Shaping a miniprotein against an Endozoicomonas nucleotidyltransferase

The site on this target, a nucleotidyltransferase family protein from an unclassified Endozoicomonas, sets oily side chains beside acidic ones and exposed polar loops. A binder must cover the oily surface while making up for the water it strips from charged and polar groups. All structures and outcomes here are a model's predictions, plausible but untested by experiment.

Target: MPKLTMNELREYRVSIIRIVESYHCSNPGVFGSLARNGYIDEGNDIDILVESTDQTTLFDIGNIECDLKDLLNIPVDVVARESIYEPYRKQIEQDIRVL

Starting binder, a helical protein of 94 residues: MARLRRARSPEEAAREVKRLARSALRVLKRFIKRNKDGDGEYLERFLKRSLEAAAELLEEFGNEELEELYKRLLKIYQEVKRRNRRRRRRRRRR

Structure prediction before any mutation:
Amino acid sequence: MPKLTMNELREYRVSIIRIVESYHCSNPGVFGSLARNGYIDEGNDIDILVESTDQTTLFDIGNIECDLKDLLNIPVDVVARESIYEPYRKQIEQDIRVL
Amino acid sequence: MARLRRARSPEEAAREVKRLARSALRVLKRFIKRNKDGDGEYLERFLKRSLEAAAELLEEFGNEELEELYKRLLKIYQEVKRRNRRRRRRRRRR
């Protein structure tokens, strides 16, 4: 049985957006194995893409990851859209699922 | 940050600073691994802002783990800055 499905994650949408927006980021999306497969298994992290601003720092990203871990009880990797190496951006954008 | 400002005691503040520093170190390691060849100009600006934020936290709270984070950030920021300078020079020579 999977640890989390995409549909289950979407039930937290309002809380996830509120957390992300409280730390100088916006527009959270899902990528990676959860987006590709619709679920993740034990040992996988949730991959969340966010848009950053010119005020966003390392501590904002860390706080989002901590708060999402507390909310979901699953480790979360948060990536700023603006930090993605351009040649890989197309692949990530093809995988992104809107919350 | 918001959590640090809400701390009611020196012990609570110390726990939150430690948690924040550990989280930031984890994010930094992953950020570098995942984005080593990413947008160099964005990376430089992000690291600079993060370094400034770390310095402010160190002045206010003082913490061994924040000092470690600051030293790592500074080293990485300087490396990225050097790399970006080299890339700009190559573009101008063309």
């Amino acid at each position: 049985m999977p640890k989390l499905t995409m549909n289950e994650l979407r039930e937290y949408r309002v809380s996830i957006i509120r957390i992300v927006e409280s730390y100088h980021c916006s527009n959270p999306g899902v990528f990676g194995s959860l987006a590709r497969n619709g679920y993740i298994d034990e040992g996988n992290d949730i991959d969340i893409l966010v848009e950053s601003t010119d005020q966003t720092t390392l501590f904002d990203i860390g706080n989002i990851e901590c708060d999402l871990k507390d909310l979901l009880n699953i480790p979360v990797d948060v990536v700023a859209r603006e930090s993605i190496y351009e040649p890989y951006r197309k692949q990530i954008e093809q995988d992104i699922r809107v919350l | 940050m918001a959590r640090l400002r809400r701390a009611r005691s020196p012990e609570e503040a110390a726990r939150e600073v430690k948690r924040l520093a550990r989280s930031a170190l984890r994010v930094l390691k992953r950020f570098i691994k995942r984005n080593k060849d990413g947008d160099g100009e964005y990376l430089e600006r992000f690291l600079k802002r993060s370094l400034e934020a770390a310095a402010e936290l160190l002045e206010e709270f003082g913490n061994e783990e924040l000092e470690e984070l600051y030293k790592r950030l500074l080293k990485i920021y300087q490396e990225v800055k050097r790399r970006n300078r080299r890339r700009r020079r190559r573009r101008r020579r063309r």

At the start, the binder's helices surround the target's Leu58 and Phe59, and its arginines pair with the target's Glu65, Asp67, Asp70 and Asp77. Every mutation is in the binder. Each variant is made from the running best, initially the starting design, and compared with it.

Q: What happens with arginine 3 to asparagine, arginine 49 to tyrosine and alanine 53 to glutamine?

A: Computed binding drops sharply, and the model finds no reliable pose. In the starting binder, Arg3 in helix 1 pairs with the target's Asp67 and Asp70. In helix 3, Arg49 hydrogen-bonds to the backbone of the target's Asp54 and Thr56, and Ala53 touches its Phe59. Lost charge or crowding could be responsible.

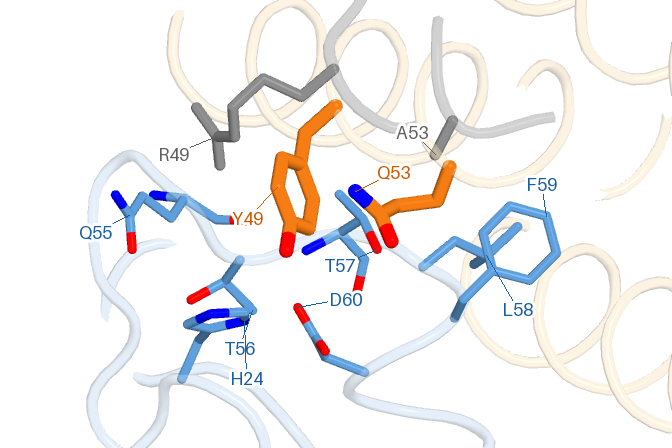
Arginine 49 to tyrosine and alanine 53 to glutamine, overlaid on the earlier pose near target Gln55 and Phe59, with old side chains gray, new ones orange and target residues blue. Only one of the repeated predictions is pictured each time, with dashes for its possible hydrogen bonds; the discussion ignores those that don't recur across predictions.

Q: How about arginine 49 to lysine, serine 50 to isoleucine and leucine 57 to isoleucine, all in helix 3?

A: This variant ranks far lower, with no dependable placement. The binder's Ser50 hydrogen-bonds to the backbone of target Leu58, which an isoleucine side chain cannot do. Lysine has fewer donors than arginine, and branching at binder position 57 may disturb its fit against target Phe59.

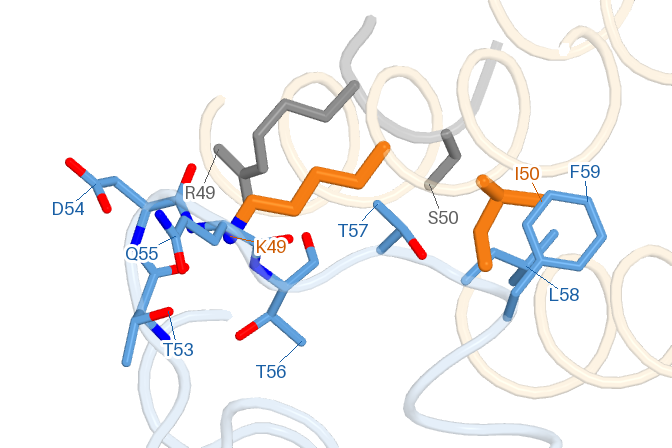
Arginine 49 to lysine and serine 50 to isoleucine, overlaid on the earlier pose beside target residues Thr53 to Phe59.

Q: What follows from arginine 30 to histidine with leucine 69 to glutamine?

A: The pair is predicted to impair binding severely, leaving the pose uncertain. Arg30, in the binder's helix 2, forms salt bridges with target Glu65 and Asp77, whereas histidine is shorter and mostly neutral. Glutamine also puts a polar group where Leu69, in helix 4, meets target Phe59. Either could be costly.

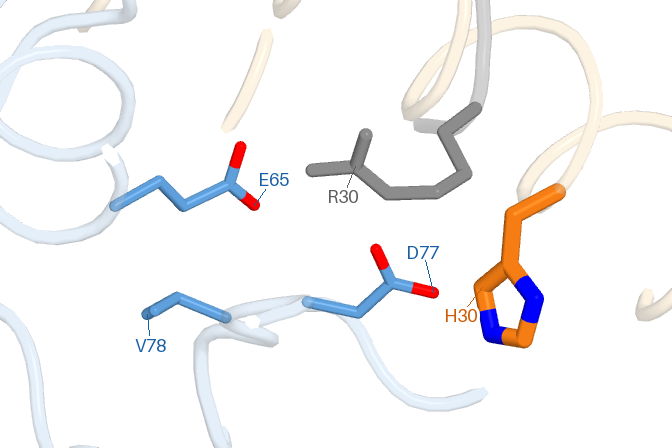
Arginine 30 to histidine, overlaid on the earlier pose near target Glu65, Asp77 and Val78.

Q: What do arginine 19 to phenylalanine, alanine 24 to isoleucine and glycine 38 to methionine do?

A: They underperform badly in silico, and no convincing complex forms. Helix 2 gives up the charge that pairs Arg19 with target Asp70, and gains bulk where Ala24 sits against target Leu58 and Phe59, perhaps too much. The binder's Gly38 only grazes target Tyr85, but may give its loop useful flexibility.

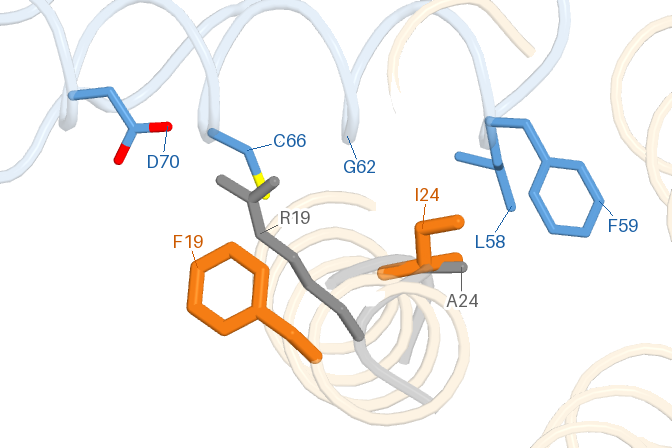
Alanine 24 to isoleucine and arginine 19 to phenylalanine, with target Leu58, Phe59 and Asp70.

Q: Where do aspartate 39 to asparagine, phenylalanine 46 to isoleucine and leucine 69 to phenylalanine lead?

A: Computed binding goes up, and this variant becomes the running best. The binder's loop residue Asp39 hardly reaches target Glu82; neutral Asn39 hydrogen-bonds to its backbone, plausibly helped by the removal of a like charge. Ile46 in helix 3 keeps the contacts with target Thr56, Thr57 and Leu58, and Phe69 offers a ring to target Phe59. The binder's Arg19 trades target Asp70 for a hydrogen bond to Asn63. The gain cannot be divided among the mutations.

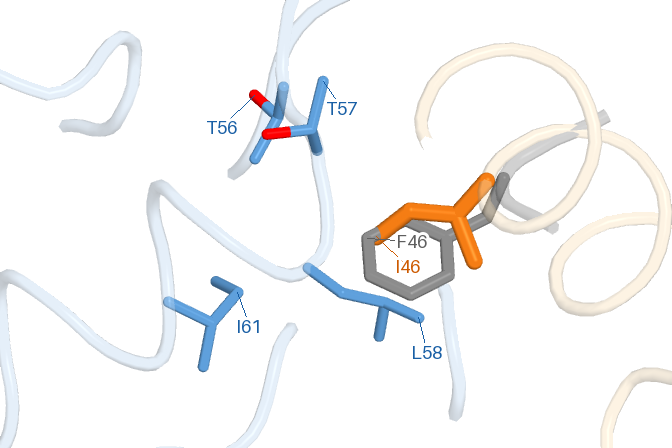
Phenylalanine 46 to isoleucine, with target Thr56, Thr57, Leu58 and Ile61.

Q: What is the effect of asparagine 35 to leucine with serine 50 to valine?

A: The combination is predicted to be very harmful, and no trustworthy pose emerges. The binder's loop residue Asn35 lies lightly against target Ser83, Ile84 and Tyr85. Both mutations replace polar groups with hydrocarbon, and valine lacks a hydroxyl for the backbone of target Leu58, which may matter.

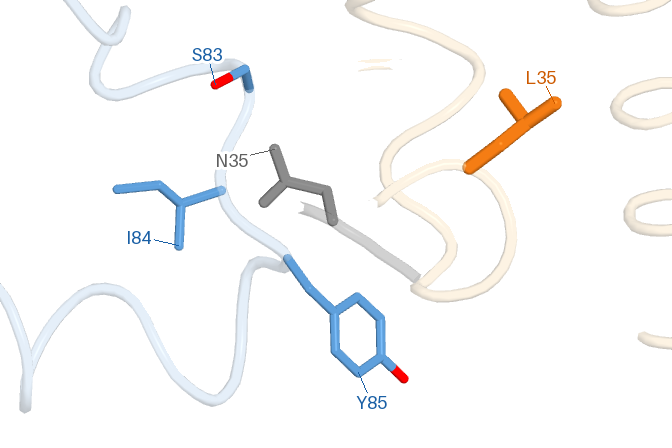
Asparagine 35 to leucine, overlaid on the earlier pose near target Ser83, Ile84 and Tyr85.

Q: And valine 27 to tyrosine with serine 50 to methionine?

A: The variant ranks much lower and cannot be placed with confidence. Val27, in the binder's helix 2, nestles against target Leu58 and Ile61, where a tyrosine ring may not fit. Methionine adds further bulk and removes the hydroxyl at binder position 50.

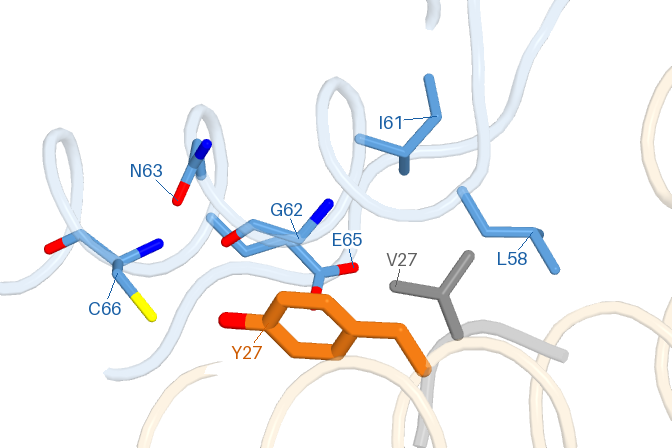
Valine 27 to tyrosine, overlaid on the earlier pose near target Leu58, Ile61 and Gly62.

Q: How do arginine 3 to glutamate, arginine 30 to lysine and tyrosine 42 to valine fare?

A: Computed binding goes down. The binder's Glu3 loses touch with target Asp67 and Asp70, as expected of a like charge, while Lys30 keeps the salt bridges to target Glu65 and Asp77. In helix 3, Tyr42 hydrogen-bonds to target Ser52 and lies on Ala80, Glu82 and Ser83; valine reaches only Glu82.

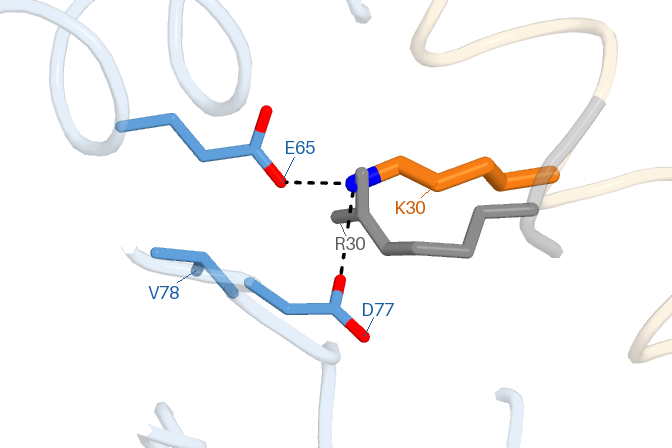
Arginine 30 to lysine, with target Glu65, Asp77 and Val78.

Q: What does serine 50 to threonine do alone?

A: It is predicted to improve binding, and Thr50 joins the running best. Threonine keeps the hydrogen bond to the backbone of target Leu58 and adds contact with target Phe59, presumably through its methyl group. Valine has nearly the same shape but no hydroxyl, so this position seems to want both features, although the valine, isoleucine and methionine variants all carry other mutations.

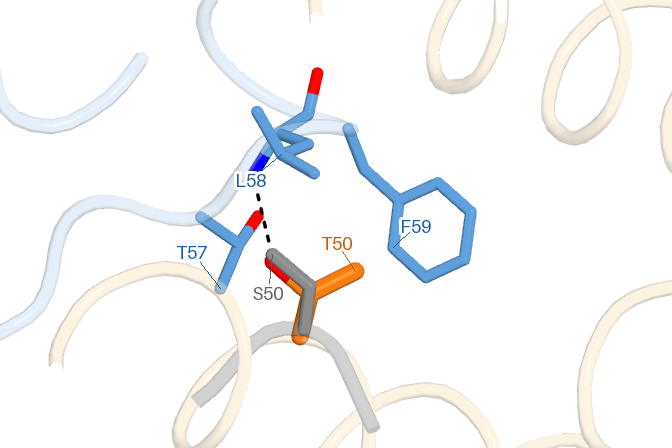
Serine 50 to threonine, with target Thr57, Leu58 and Phe59.

Q: What comes of arginine 49 to serine with phenylalanine 69 to histidine?

A: Together they rank far lower. The binder's Ser49 still bonds to the backbone of target Thr56 but no longer reaches Asp54 or Gln55. Its His69, more polar than phenylalanine, makes no lasting contact, giving up target Phe59. A new salt bridge from binder Arg45 to target Asp54 apparently cannot compensate.

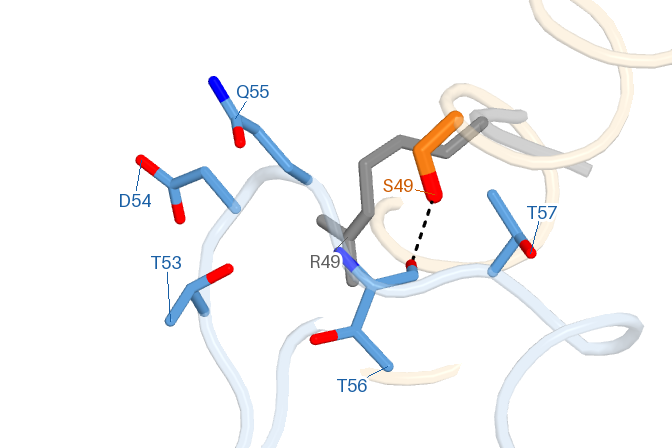
Arginine 49 to serine, with target residues Thr53 to Thr57.

Q: What about arginine 19 to threonine with tyrosine 42 to aspartate?

A: Predicted binding falls steeply. The binder's Thr19 loses the hydrogen bond to target Asn63. Its Asp42 gives up target Ser52, Ala80 and Ser83 and touches only Glu82, where like charges probably repel. Binder Asn39 also loses its bond to that glutamate's backbone.

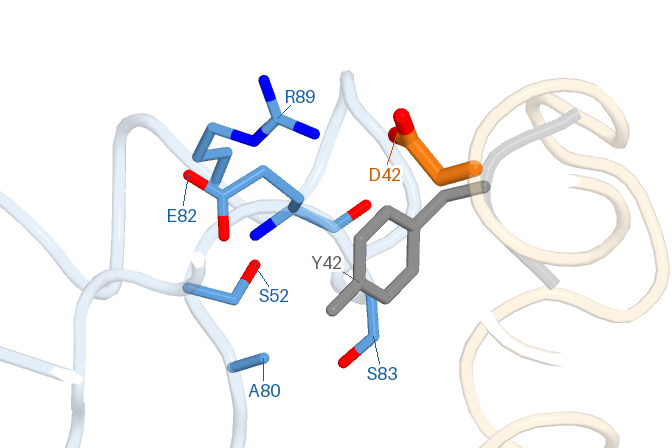
Tyrosine 42 to aspartate, with target Ser52, Ala80, Glu82 and Ser83.

Q: How does tyrosine 42 to valine behave by itself?

A: It underperforms in silico. Valine touches target Glu82 and Ser83 but loses Ala80 and the hydrogen bond to Ser52, and the binder's Ile46 and Arg49 lose contacts with target Thr56. The large ring probably helps seat helix 3, and its loss could explain the earlier decline with Val42.

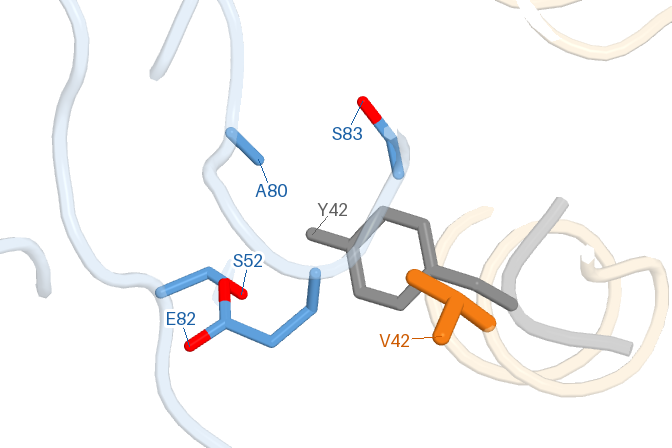
Tyrosine 42 to valine, with target Ser52, Ala80, Glu82 and Ser83.

Q: And arginine 30 to lysine by itself?

A: The mutation is predicted to be harmless, with no clear gain, so the running best stands. Lysine loses arginine's hydrogen bond to the backbone of target Val78 but still pairs with Glu65 and Asp77. The charge seems to matter more than that bond.

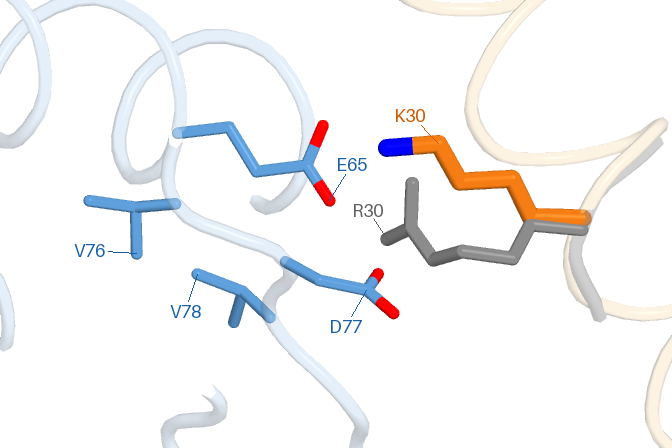
Arginine 30 to lysine, with target Glu65, Val76, Asp77 and Val78.

Q: What does arginine 3 to lysine change?

A: Computed binding stays about level, and Arg3 remains. Lysine pairs with target Asp67 but not Asp70, suggesting that the latter salt bridge contributes little.

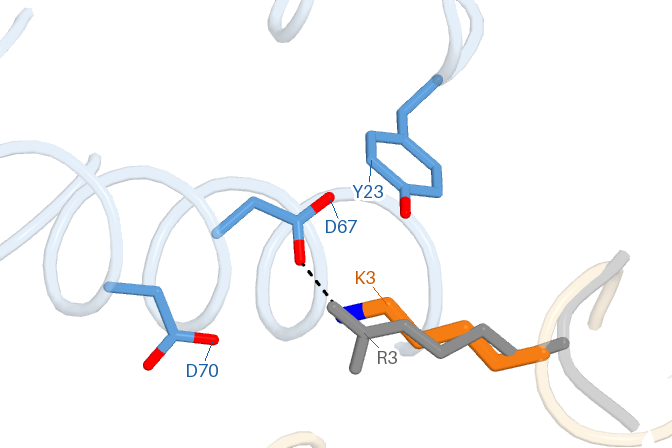
Arginine 3 to lysine, with target Tyr23, Asp67 and Asp70.

Q: What is the result of arginine 30 to glutamate?

A: It is predicted to impair binding. The salt bridges to target Glu65 and Asp77 vanish, and the new carboxylate sits close to Asp77. Beside the lysine result, this points to a preference for positive charge.

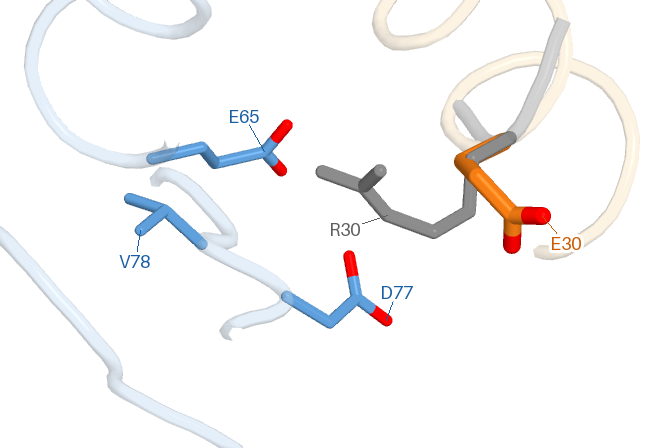
Arginine 30 to glutamate, with target Glu65, Asp77 and Val78.

Q: How do phenylalanine 31 to isoleucine and lysine 36 to proline turn out?

A: The variant ranks higher and becomes the running best. Phe31, in the binder's helix 2, rests on target Leu58 and Ser83, whereas Ile31 only brushes Leu58. Binder position 36, in a loop, has no stable contact before or after. Binder Asn35 settles against target Tyr85, but Tyr42 loses its bond to target Ser52 and Arg49 its bond to target Thr56. The contacts do not explain the gain; proline may stiffen the loop.

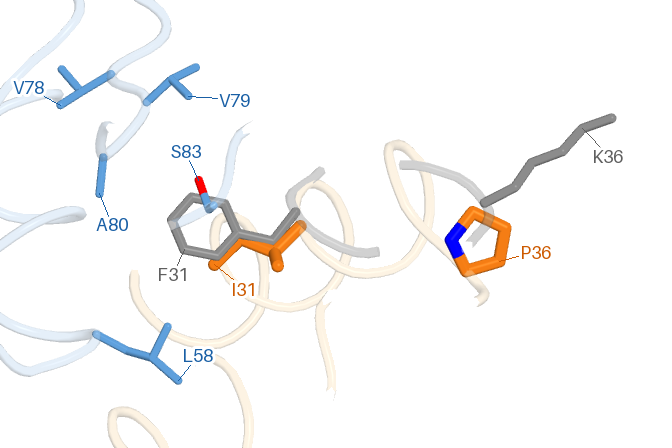
Phenylalanine 31 to isoleucine and lysine 36 to proline, with target Leu58, Val79 and Ser83.

Q: What happens with leucine 28 to valine and asparagine 35 to lysine?

A: Computed binding goes far down. Val28, in the binder's helix 2, still touches target Leu58. Lys35 keeps contact with target Tyr85 and adds hydrogen bonds to the backbone of Ser83 and Ile84, and the bonds to target Ser52 and Thr56 return. These contacts leave the loss unexplained, though valine may fill the binder's core less well.

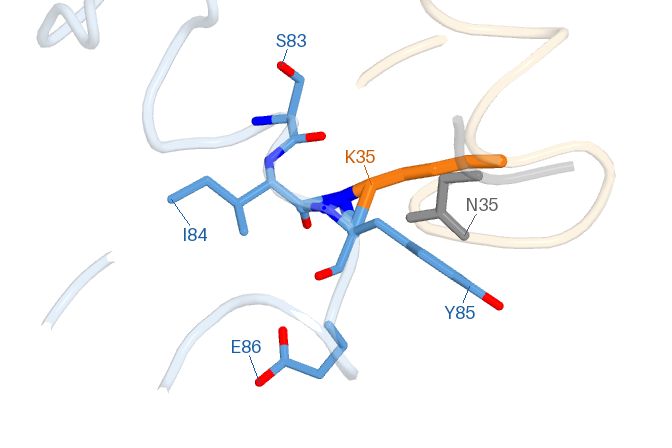
Asparagine 35 to lysine, with target Ser83, Ile84, Tyr85 and Glu86.

Q: What do serine 23 to leucine and arginine 30 to lysine do together?

A: They outperform the running best in silico, and both are kept. Ser23, in the binder's helix 2, touches only target Gly62, while leucine extends over Asn63 and Cys66 too. Glycine's lack of a side chain plausibly leaves room for it. Binder Lys30 preserves the salt bridges to target Glu65 and Asp77. Since lysine alone made little difference in an earlier design, leucine is the likelier source of the gain.

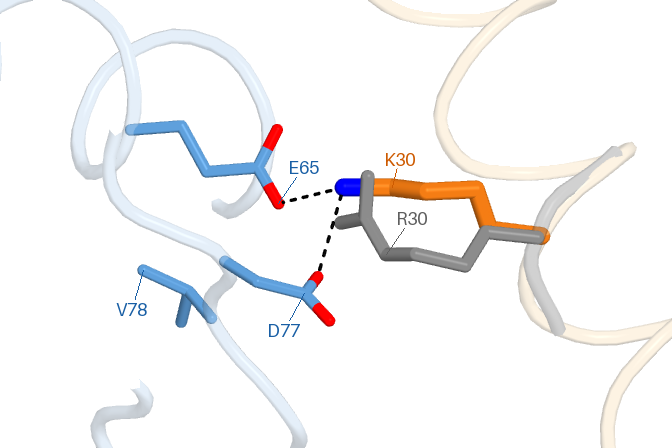
Arginine 30 to lysine, with target Glu65, Asp77 and Val78.

This variant is the best overall. It carries Leu23, Lys30, Ile31, Pro36, Asn39, Ile46, Thr50 and Phe69, has a confidently modelled interface, and ranks far above the starting design.

Final binder: MARLRRARSPEEAAREVKRLARLALRVLKKIIKRNPDGNGEYLERILKRTLEAAAELLEEFGNEELEEFYKRLLKIYQEVKRRNRRRRRRRRRR

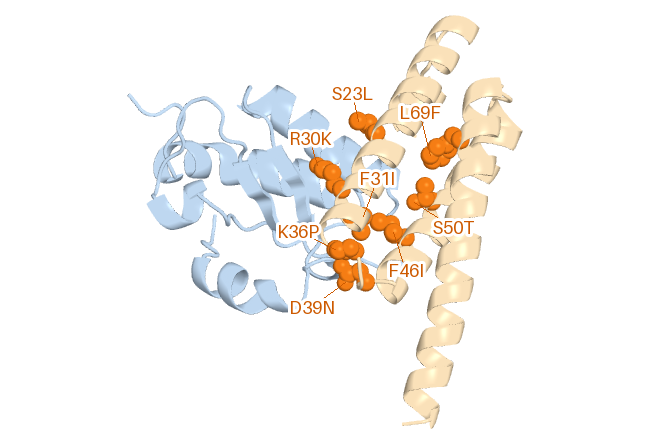
The final complex, with the target pale blue, the binder pale orange and side chains that differ from the start as orange spheres.

The predictions favor a close hydrophobic enclosure of the target's Leu58 and Phe59, supplied by binder Leu20, Ala24, Val27, Leu28, Ile46, Ala53 and Phe69. Within it, threonine at binder position 50 combines a backbone hydrogen bond with nonpolar contact. Leucine at binder position 23 appears to extend the cover over target Gly62 and Cys66.

Around this core, they favor a positive side chain, arginine or lysine, at binder position 30 between target Glu65 and Asp77, flanked by binder Arg26 and Arg34. Either also serves at binder position 3, opposite target Asp67. Tyrosine is preferred at binder position 42, over target Ala80, Glu82 and Ser83. The best design also keeps Arg19 against target Asn63 and Arg49 along the target's Gln55 loop, though neither is tested alone.

The clearest things to avoid are a negative charge at binder position 30 and a small side chain at 42. Evidence from combined mutations also cautions against acids at binder positions 3 and 42, polar residues at 69, added bulk at 24, 27 or 53, and losing the hydroxyl at 50. Extra contacts alone do not guarantee better predicted binding.